Nanobody design against an HTH crp-type domain-containing protein

Target sequence: MDLRENALKVLEDSKLIEDLKTFSPTNVFPSEHSILENRDYIRYLPFLLSGTVKVIGEDDNGNEILLYYIYPGETCIMSVLGALNDERSKVRAVVDETAEIMMIPVEKTQYLVTRYPSWSAFIFRLYHKRFEELLKMVNSIAFTKVDHRLEELLKSKSRHANSPELNVTHKQLADELGTAREVVSRLLKQMEKEGKLELGRNRIVLKK

Starting nanobody, numbered sequentially along the chain: EVQLVESGGGLVQAGGSLRLSCVASGITISDDTAAWYRQPPGNERDWVATIDGDKKVYADSVKGRFTVSRDNAKNTLYLQMNSLEPEDTATYYCWDFKEFIWGQGTLVTVSS

Predicted structure:
Amino acid sequence: MDLRENALKVLEDSKLIEDLKTFSPTNVFPSEHSILENRDYIRYLPFLLSGTVKVIGEDDNGNEILLYYIYPGETCIMSVLGALNDERSKVRAVVDETAEIMMIPVEKTQYLVTRYPSWSAFIFRLYHKRFEELLKMVNSIAFTKVDHRLEELLKSKSRHANSPELNVTHKQLADELGTAREVVSRLLKQMEKEGKLELGRNRIVLKK
Amino acid sequence: EVQLVESGGGLVQAGGSLRLSCVASGITISDDTAAWYRQPPGNERDWVATIDGDKKVYADSVKGRFTVSRDNAKNTLYLQMNSLEPEDTATYYCWDFKEFIWGQGTLVTVSS
Repeated sequence: MDLRENALKVLEDSKLIEDLKTFSPTNVFPSEHSILENRDYIRYLPFLLSGTVKVIGEDDNGNEILLYYIYPGETCIMSVLGALNDERSKVRAVVDETAEIMMIPVEKTQYLVTRYPSWSAFIFRLYHKRFEELLKMVNSIAFTKVDHRLEELLKSKSRHANSPELNVTHKQLADELGTAREVVSRLLKQMEKEGKLELGRNRIVLKK
Repeated sequence: EVQLVESGGGLVQAGGSLRLSCVASGITISDDTAAWYRQPPGNERDWVATIDGDKKVYADSVKGRFTVSRDNAKNTLYLQMNSLEPEDTATYYCWDFKEFIWGQGTLVTVSS
């Protein structure tokens, strides 16, 4: 009960909360329950009152990849998009910890957007949070792959020169890797901290 | 057409038992998540129990007294209600998660 009211407080509008309660039944779902399957039409938006839900994507090989968690006070952003555009789901949403969920009928989404600026504000805040998380994930993946490719590029250049000393600029390396100069500069500095190389003006000396 | 039809309600003395049935048509109940709700007179509809595969969860007010189950061969959801109390008096509805539909309800009256 108190957890339910805390989750709803994120909406910051008592009239919105009363409307949602009027037309949105609440249910408790056990762990591993699938709230949303890939390619299903969306009939309701889940608003999490307690528990935890995980959102799972599918990679190119059909393997499932955890995208993010949904916590109390949040809804599934992909469900919001699908509801507004009458589209099939692009993700799965699965209960991680037994969850109490308020199920907002999809046919009410346009009414909520039109009637309540507080609803729109809530949705934009959630989009912002998800976008920030996505950026962090993409940067982490790109950084890891670029560091491996940079290390291999440096080793290849050293073999061709028959020397551990390379006369290259950070811009030249960035261009060859298809990334930003700032990314290469940070990776090289990190590799120097790790003892893998020494940096100088237009000079990189590999350490074995 | 997807439809849920409840039955088995009636008048029962406190401490008694009833079994409610919900027959589904147009959907296969065995592959779906389903629930029971109840609406006491003059009150809002409250969640009672959910069944999802073999997993079952119950509202605190009915835990230990009520059991949800289903018979896949009959495409039927059940609610076994034991140790009934006057506070259990309500119209009971079954509900299908995927289709987001309700039955028409069956009235249970528990006399003191």

All structures and binding effects described here were predicted by computation, not measured.

Trial 1. With leucine in place of the binder's Thr33, predicted binding came out weaker than for the starting design. This CDR1 threonine had rested against the target's Phe29 and His33 and hydrogen-bonded to the histidine. Leucine kept both contacts but had no hydroxyl for the bond. The binder's Lys55 also lost a hydrogen bond to target Ser31, and its Val57 lost contact with target Pro30, so the cost may not have been purely local.

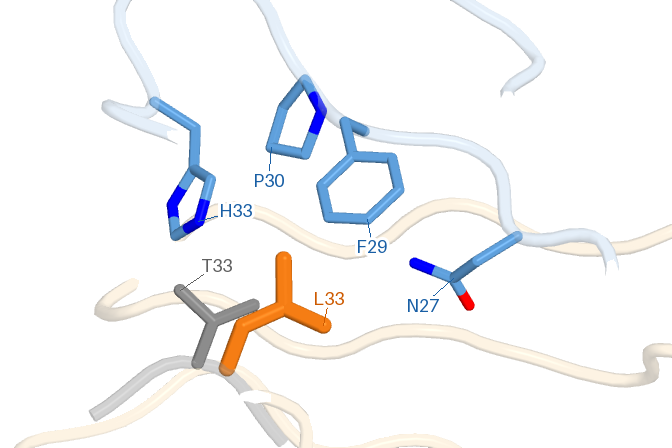
Leucine in place of Thr33 near target Phe29 and His33, with the old side chain gray, the new one orange and target residues blue. Here and below, any dashes link polar atoms that lie close in one sampled model; only those that persist from model to model count as bonds in the text.

Trial 2. Asparagine in place of both Thr50 and Phe97, with tyrosine in place of Glu99, greatly weakened predicted affinity. In CDR2, Thr50 had hydrogen-bonded to the target's Asn27 and Val28 backbone. In CDR3, Phe97 had lain against target Phe29, His33, Ile35, Tyr44 and Met103, while Glu99 only grazed Arg43. The variant settled in a different position, with Asn97 bonded to target Asn162 and neither Asn50 nor Tyr99 in steady contact.

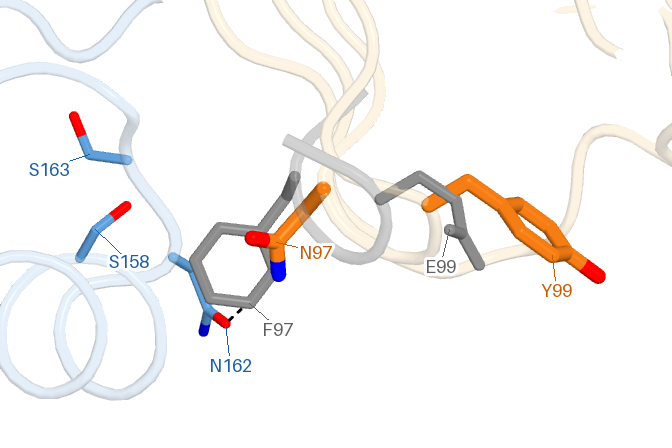
Asparagine in place of Phe97 and tyrosine in place of Glu99 near target Ser158, Asn162 and Ser163, with the old binder laid onto the new pose.

Trial 3. Relative to the starting design, histidine in place of Lys55, alanine in place of Val57 and glycine in place of Phe97 sharply weakened the modelled association. Lys55 had touched the target's Pro30, hydrogen-bonded to Ser31 and formed a salt bridge with Glu32; Val57 had covered target Val28 and Pro30. No reliable complex emerged. Shrinking two nonpolar side chains while giving up a charge pair plausibly removed too much at once.

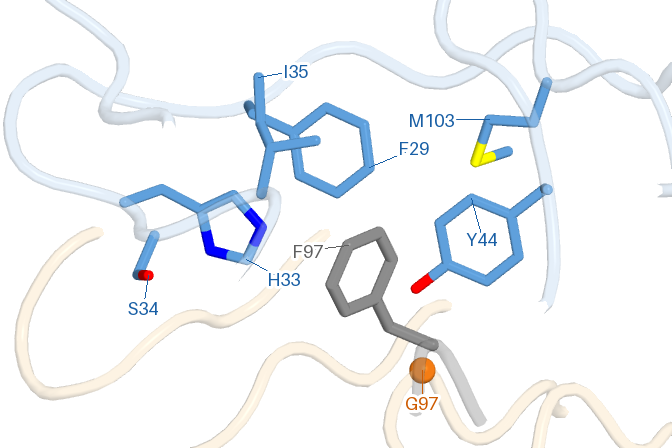
Glycine in place of Phe97, laid onto the earlier pose beside target Phe29, His33, Ile35, Tyr44 and Met103.

Trial 4. The binder with glycine in place of Asp52 was predicted to grip the target far less tightly. This CDR2 aspartate had sat against the target's Pro30 and His33, hydrogen-bonding to the latter. The variant could not be placed with confidence. Glycine may have left a gap over the proline or made the binder's loop too flexible.

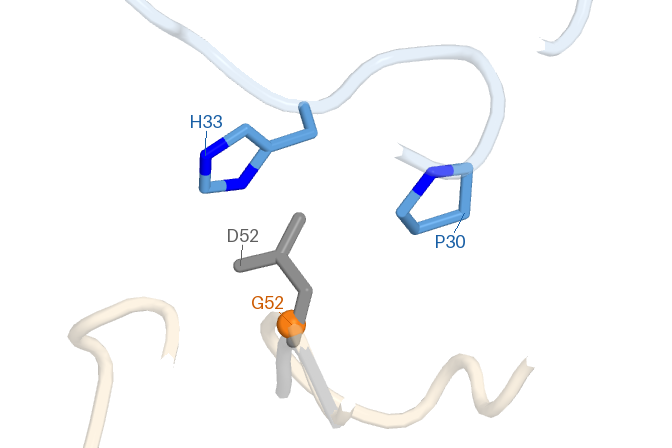
Glycine in place of Asp52 near target Pro30 and His33.

Trial 5. With asparagine in place of Thr50, histidine in place of Phe97 and isoleucine in place of Lys98, computed binding came out much weaker than for the starting design. The changes touched the hydrogen bonds to target Asn27 and Val28, the broad phenylalanine contact, and a CDR3 residue whose backbone bonded to target Arg43. Histidine kept a ring at 97, though a more polar one. With no dependable pose, the loss could not be traced to one change.

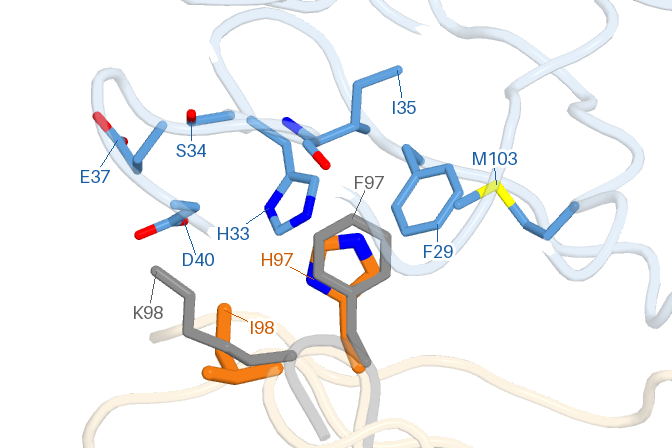
Histidine in place of Phe97 and isoleucine in place of Lys98, with target Phe29, His33, Ile35 and Met103.

Trial 6. Histidine in place of Asp52, leucine in place of Lys55 and phenylalanine in place of Trp95 lowered expected affinity by a wide margin. The first two changes removed both charged side chains facing the target's Pro30 to His33 loop, and the third shrank a CDR3 ring that lay on target Met103. The modelled placement was too uncertain to show what the new residues touched.

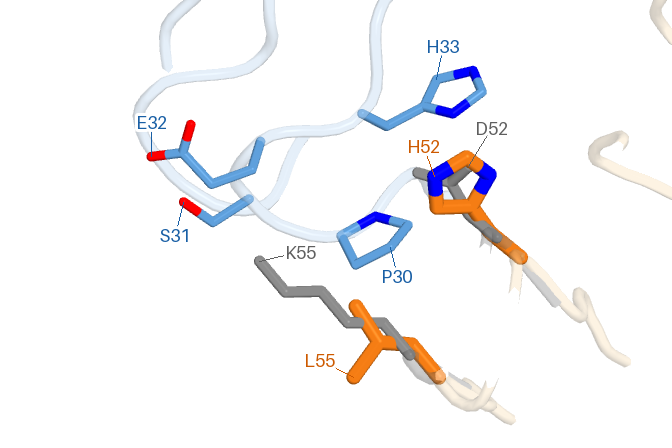
Histidine in place of Asp52 and leucine in place of Lys55 beside target Pro30, Ser31, Glu32 and His33.

Trial 7. Relative to the starting design, threonine in place of Asp52, tryptophan in place of Phe97 and leucine in place of Phe100 greatly weakened the predicted association. Thr52 stayed against the target's Pro30 and His33 without the hydrogen bond, and Trp97 met the same residues as phenylalanine had. Leu100, in CDR3, left target Pro25 and Met103 for Arg43 and Tyr44. That shift may have mattered, but the binder also gained contacts through Tyr37 and Trp95, and the contacts did not explain so large a loss.

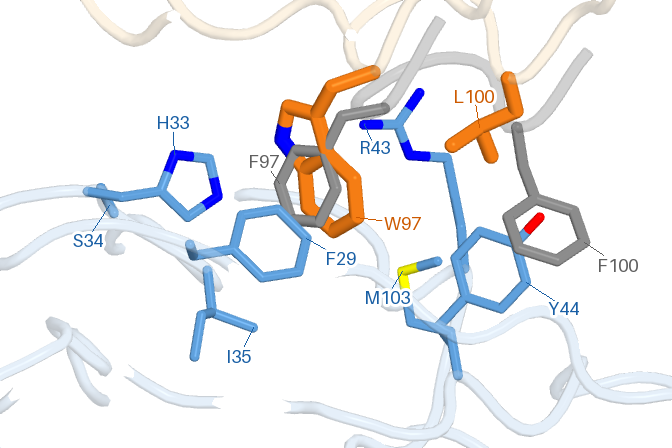
Tryptophan in place of Phe97 and leucine in place of Phe100, with target Phe29, His33, Arg43, Tyr44 and Met103.

Trial 8. The binder with leucine in place of Asp52 gripped the target more tightly in the prediction. Leucine kept the contacts with the target's Pro30 and His33 while giving up the hydrogen bond, and the binder's Trp95 gained contact with target Phe29. An uncharged side chain may have suited these rings better than a carboxylate, which is costly to strip of water. This became the best design so far and the basis for the next trial.

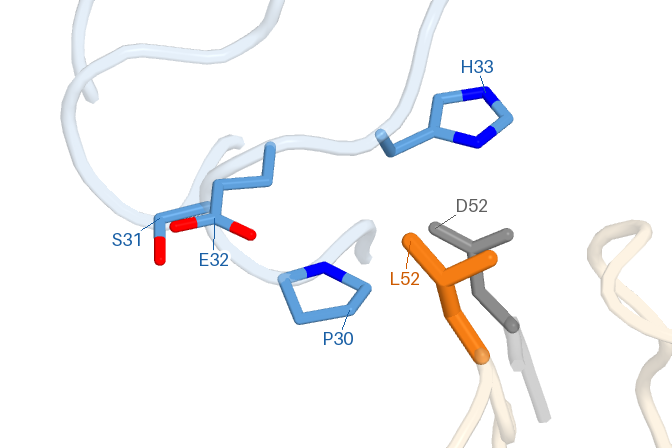
Leucine in place of Asp52 beside target Pro30, Ser31, Glu32 and His33.

Trial 9. With isoleucine in place of Thr50, glutamine in place of Lys55 and leucine in place of Phe97, predicted binding came out far weaker than for the best design so far. Isoleucine lacked the hydroxyl for bonding to the target's Asn27 and Val28, glutamine lacked the charge to pair with Glu32, and leucine offered no ring to Phe29 and Tyr44. Any of these could have contributed, and no trustworthy complex was found.

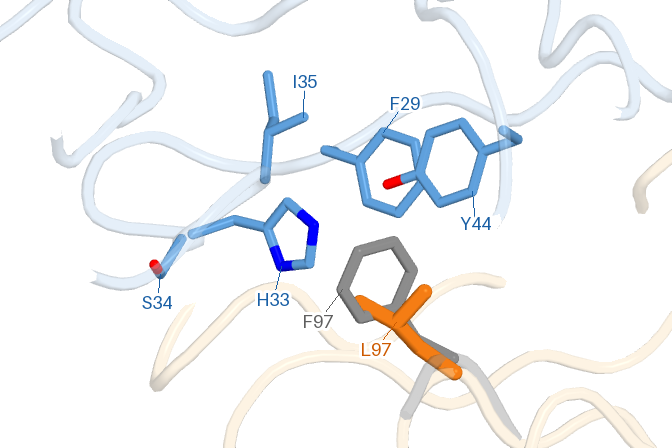
Leucine in place of Phe97, laid onto the earlier pose beside target Phe29, His33, Ile35 and Tyr44.

Trial 10. Leucine in place of Thr33, now on the Leu52 design, cut computed affinity steeply and left the binder's position uncertain. Thr33 had still been hydrogen-bonding to the target's His33. With Asp52 already gone, this change removed the histidine's remaining hydrogen-bond partner on the binder, which may explain why it cost more than in trial 1.

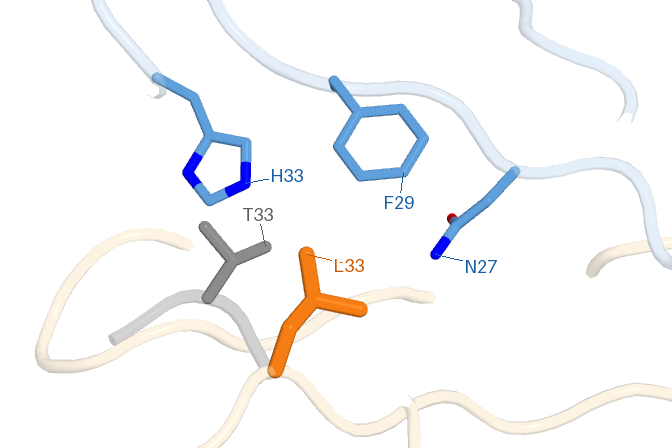
Leucine in place of Thr33 near target Asn27, Phe29 and His33.

Trial 11. Relative to the best design so far, valine in place of Ala35, threonine in place of Val57 and tryptophan in place of Phe97 left the modelled association much weaker. Ala35, in CDR1, had only brushed the target's Asn27. The changes added bulk there and beside target Phe29, and put a hydroxyl where valine had covered Val28 and Pro30. Crowding was one possible cause, but there was no reliable pose to confirm it.

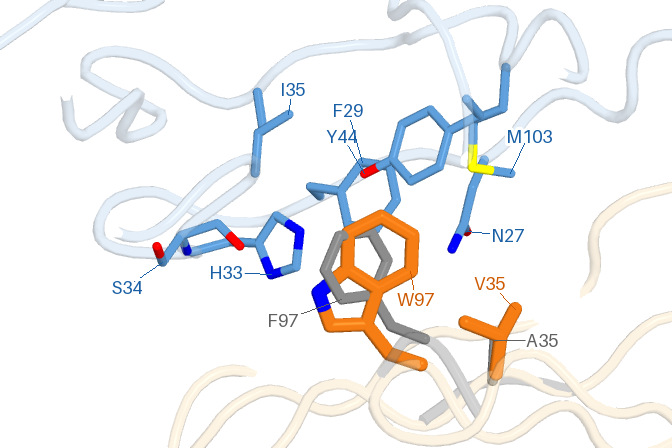
Tryptophan in place of Phe97 and valine in place of Ala35, laid onto the earlier pose near target Asn27, Phe29, His33 and Tyr44.

Trial 12. The binder with glutamate in place of Phe97 was expected to hold the target far less tightly. Glutamate stayed against the target's Phe29 and Tyr44 and hydrogen-bonded to His33 and Tyr44, but lost Ile35. The binder's Tyr37 and Phe100 gained contacts with target Pro25 and Pro105. CDR2, however, loosened: Thr50 lost its bond to the target's Val28 backbone, Leu52 left Pro30, and Lys55 lost a bond to Ser31. In this setting the new bonds apparently did not repay those losses.

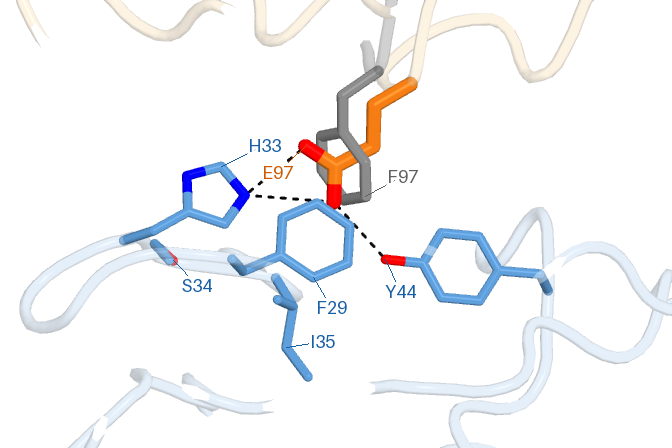
Glutamate in place of Phe97 among target Phe29, His33, Ile35 and Tyr44.

Trial 13. With tyrosine in place of Val57, predicted binding came out much weaker than for the best design so far. Valine had fitted against the target's Val28 and Pro30, and the variant had no convincing placement. The larger ring may have been hard to accommodate with the rest of this interface unchanged.

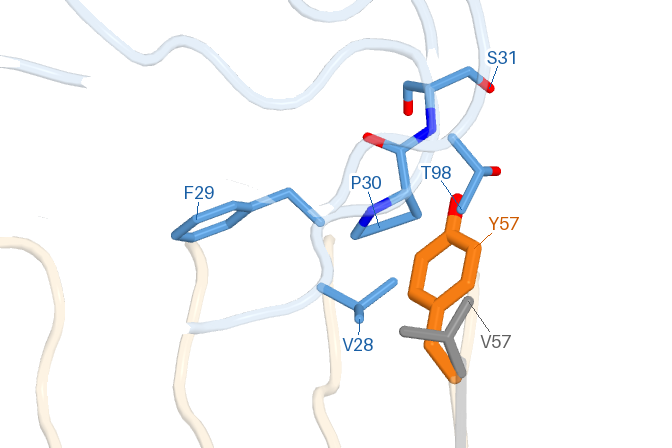
Tyrosine in place of Val57, laid onto the earlier pose near target Val28, Pro30 and Thr98.

Trial 14. Tyrosine in place of Thr33, with methionine in place of both Phe97 and Lys98, severely reduced expected affinity. Thr33 and Phe97 had shared the target's Phe29 and His33, whereas Lys98 by now hardly reached Arg43. Both side chains on that shared patch thus changed shape, and the threonine's hydrogen bond was removed. No firm pose was available to separate these effects.

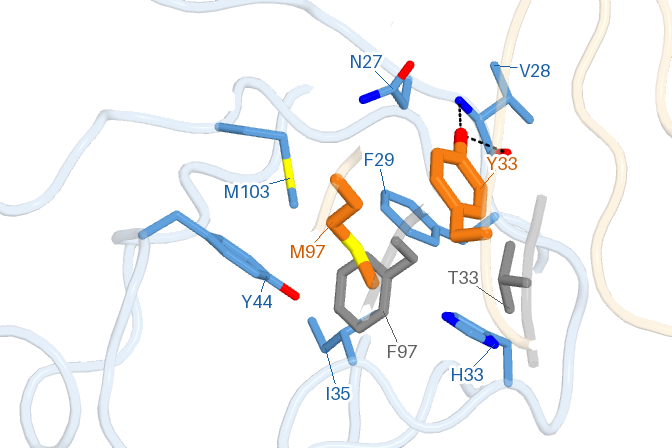
Methionine in place of Phe97 and tyrosine in place of Thr33, with target Phe29, His33, Ile35 and Tyr44.

Trial 15. Relative to the best design so far, methionine in place of Val57, valine in place of Phe97 and tyrosine in place of Glu99 greatly weakened the computed association. Valine was probably too short to span the target's Phe29, His33, Ile35 and Tyr44. The other changes lengthened the side chain over target Val28 and Pro30 and removed a negative charge near Arg43. The complex was again too uncertain to interpret.

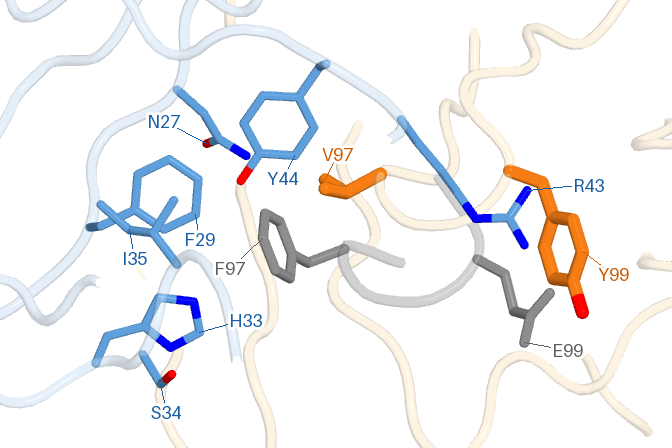
Valine in place of Phe97 and tyrosine in place of Glu99, with target Phe29, His33, Arg43 and Tyr44.

Trial 16. The binder with leucine in place of Thr33, tyrosine in place of Val57 and glutamate in place of Phe97 was predicted to grip the target more tightly. Each change alone had been far worse on the same Leu52 design. Together, Leu33 covered the target's Phe29 and His33, Glu97 hydrogen-bonded to His33, and Tyr57 reached beyond Val28 and Pro30 to Thr98. Positions 33 and 97 seemed to have traded roles, with 33 now nonpolar and 97 supplying the bond. The binder's Glu99 and Phe100 also engaged target Arg43, and Tyr37 met Pro25. Thr50 lost its bond to the target backbone, and Lys55 lost a bond to target Ser31 and its salt bridge with Glu32. All three changes were carried forward.

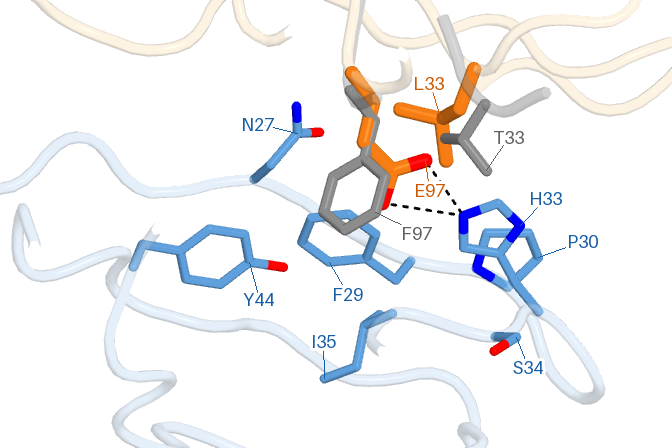
Glutamate in place of Phe97 and leucine in place of Thr33, with target Phe29, His33, Ile35 and Tyr44.

Trial 17. With valine in place of Ala34, serine in place of Leu52 and phenylalanine in place of Trp95, modelled binding came out stronger than for the best design so far. Position 34, in CDR1, made no steady contact before or after. Ser52 kept the target's Pro30 but left His33, and Phe95 stayed on Met103. The binder's Glu97 lay less closely against target His33 but gained a hydrogen bond and close contact with Tyr44, while Glu99 exchanged its backbone bond to target Arg43 for a salt bridge. Smaller side chains may have let CDR3 settle better, though no change was tested alone. All three were kept.

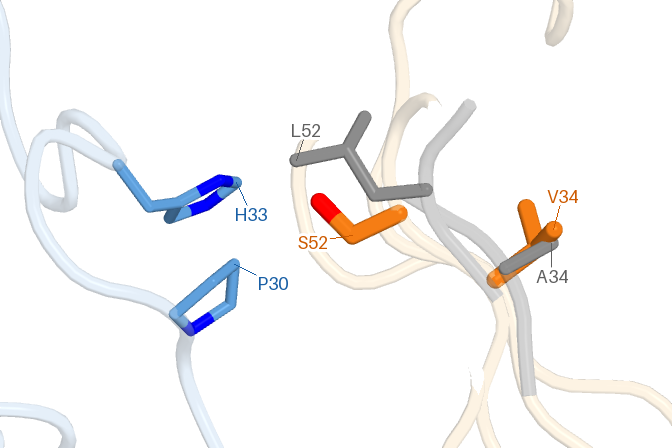
Serine in place of Leu52 and valine in place of Ala34, with target Pro30 and His33.

Trial 18. Serine in place of Ala35, tyrosine in place of Lys55 and isoleucine in place of Tyr57 weakened predicted affinity substantially. Ala35 had only skimmed the target's Asn27, while Lys55 and Tyr57 both lay on Pro30, with the tyrosine also covering Val28. Moving the ring from 57 to 55 may have spoiled that fit, but no reliable pose showed how. None of these changes was kept.

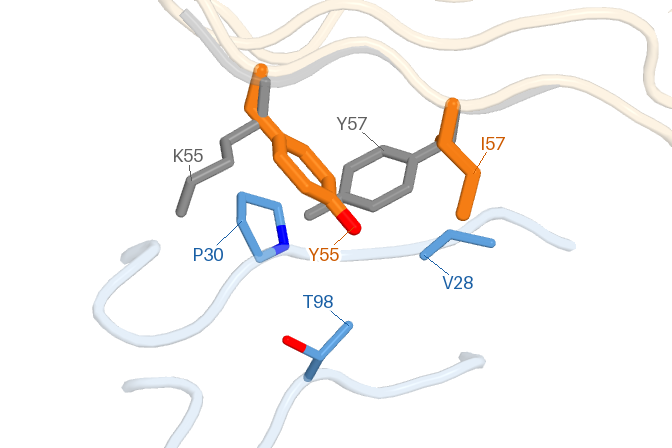
Isoleucine in place of Tyr57 and tyrosine in place of Lys55, laid onto the earlier pose near target Val28, Pro30 and Thr98.

The best design overall came from trial 17. It carried Leu33, Val34, Ser52, Tyr57, Phe95 and Glu97, and was predicted to bind far better than the starting design, with a confidently modelled interface.

Final sequence: EVQLVESGGGLVQAGGSLRLSCVASGITISDDLVAWYRQPPGNERDWVATISGDKKYYADSVKGRFTVSRDNAKNTLYLQMNSLEPEDTATYYCFDEKEFIWGQGTLVTVSS

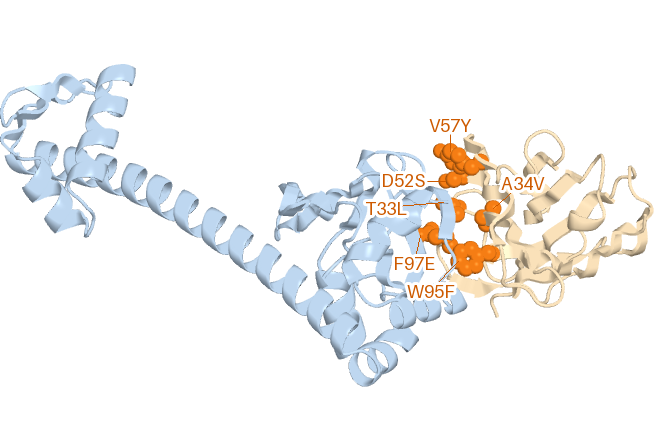
The whole final complex, with the target pale blue, the binder pale orange and the side chains that differ from the start as orange spheres.

The predictions favored a binder that lay along the target's Thr26 to Phe29 strand and its neighboring loops. Polar groups anchored the strand: framework Tyr37 hydrogen-bonded to the target's Thr26 backbone, and Tyr37, Trp47 and Thr50 all bonded to target Asn27. Aromatic rings covered the nonpolar surface, with the binder's Tyr57 on Val28 and Pro30, Phe95 on Met103, Trp102 on Pro25, and Phe100 spanning Pro25, Arg43, Tyr44, Met103 and Pro105. Binder Glu99 supplied a negative charge for target Arg43.

Around the target's Phe29 and His33, the predictions favored nonpolar cover together with a hydrogen-bond partner for the histidine. The binder's Leu33 and Glu97 provided both, with the glutamate also bonding to target Tyr44, but they helped only as a set with Tyr57. At binder position 52, an uncharged side chain against target Pro30 did well: leucine on its own, or serine alongside other changes.

The predictions argued against glycine at 52, against leaving target His33 without a hydrogen bond, and against introducing Leu33, Tyr57 or Glu97 singly. Every variant that replaced the binder's Ala35, Thr50, Lys55, Lys98, Glu99 or Phe100 also fared far worse, but always with other changes present, so the case for keeping each of those residues remained tentative.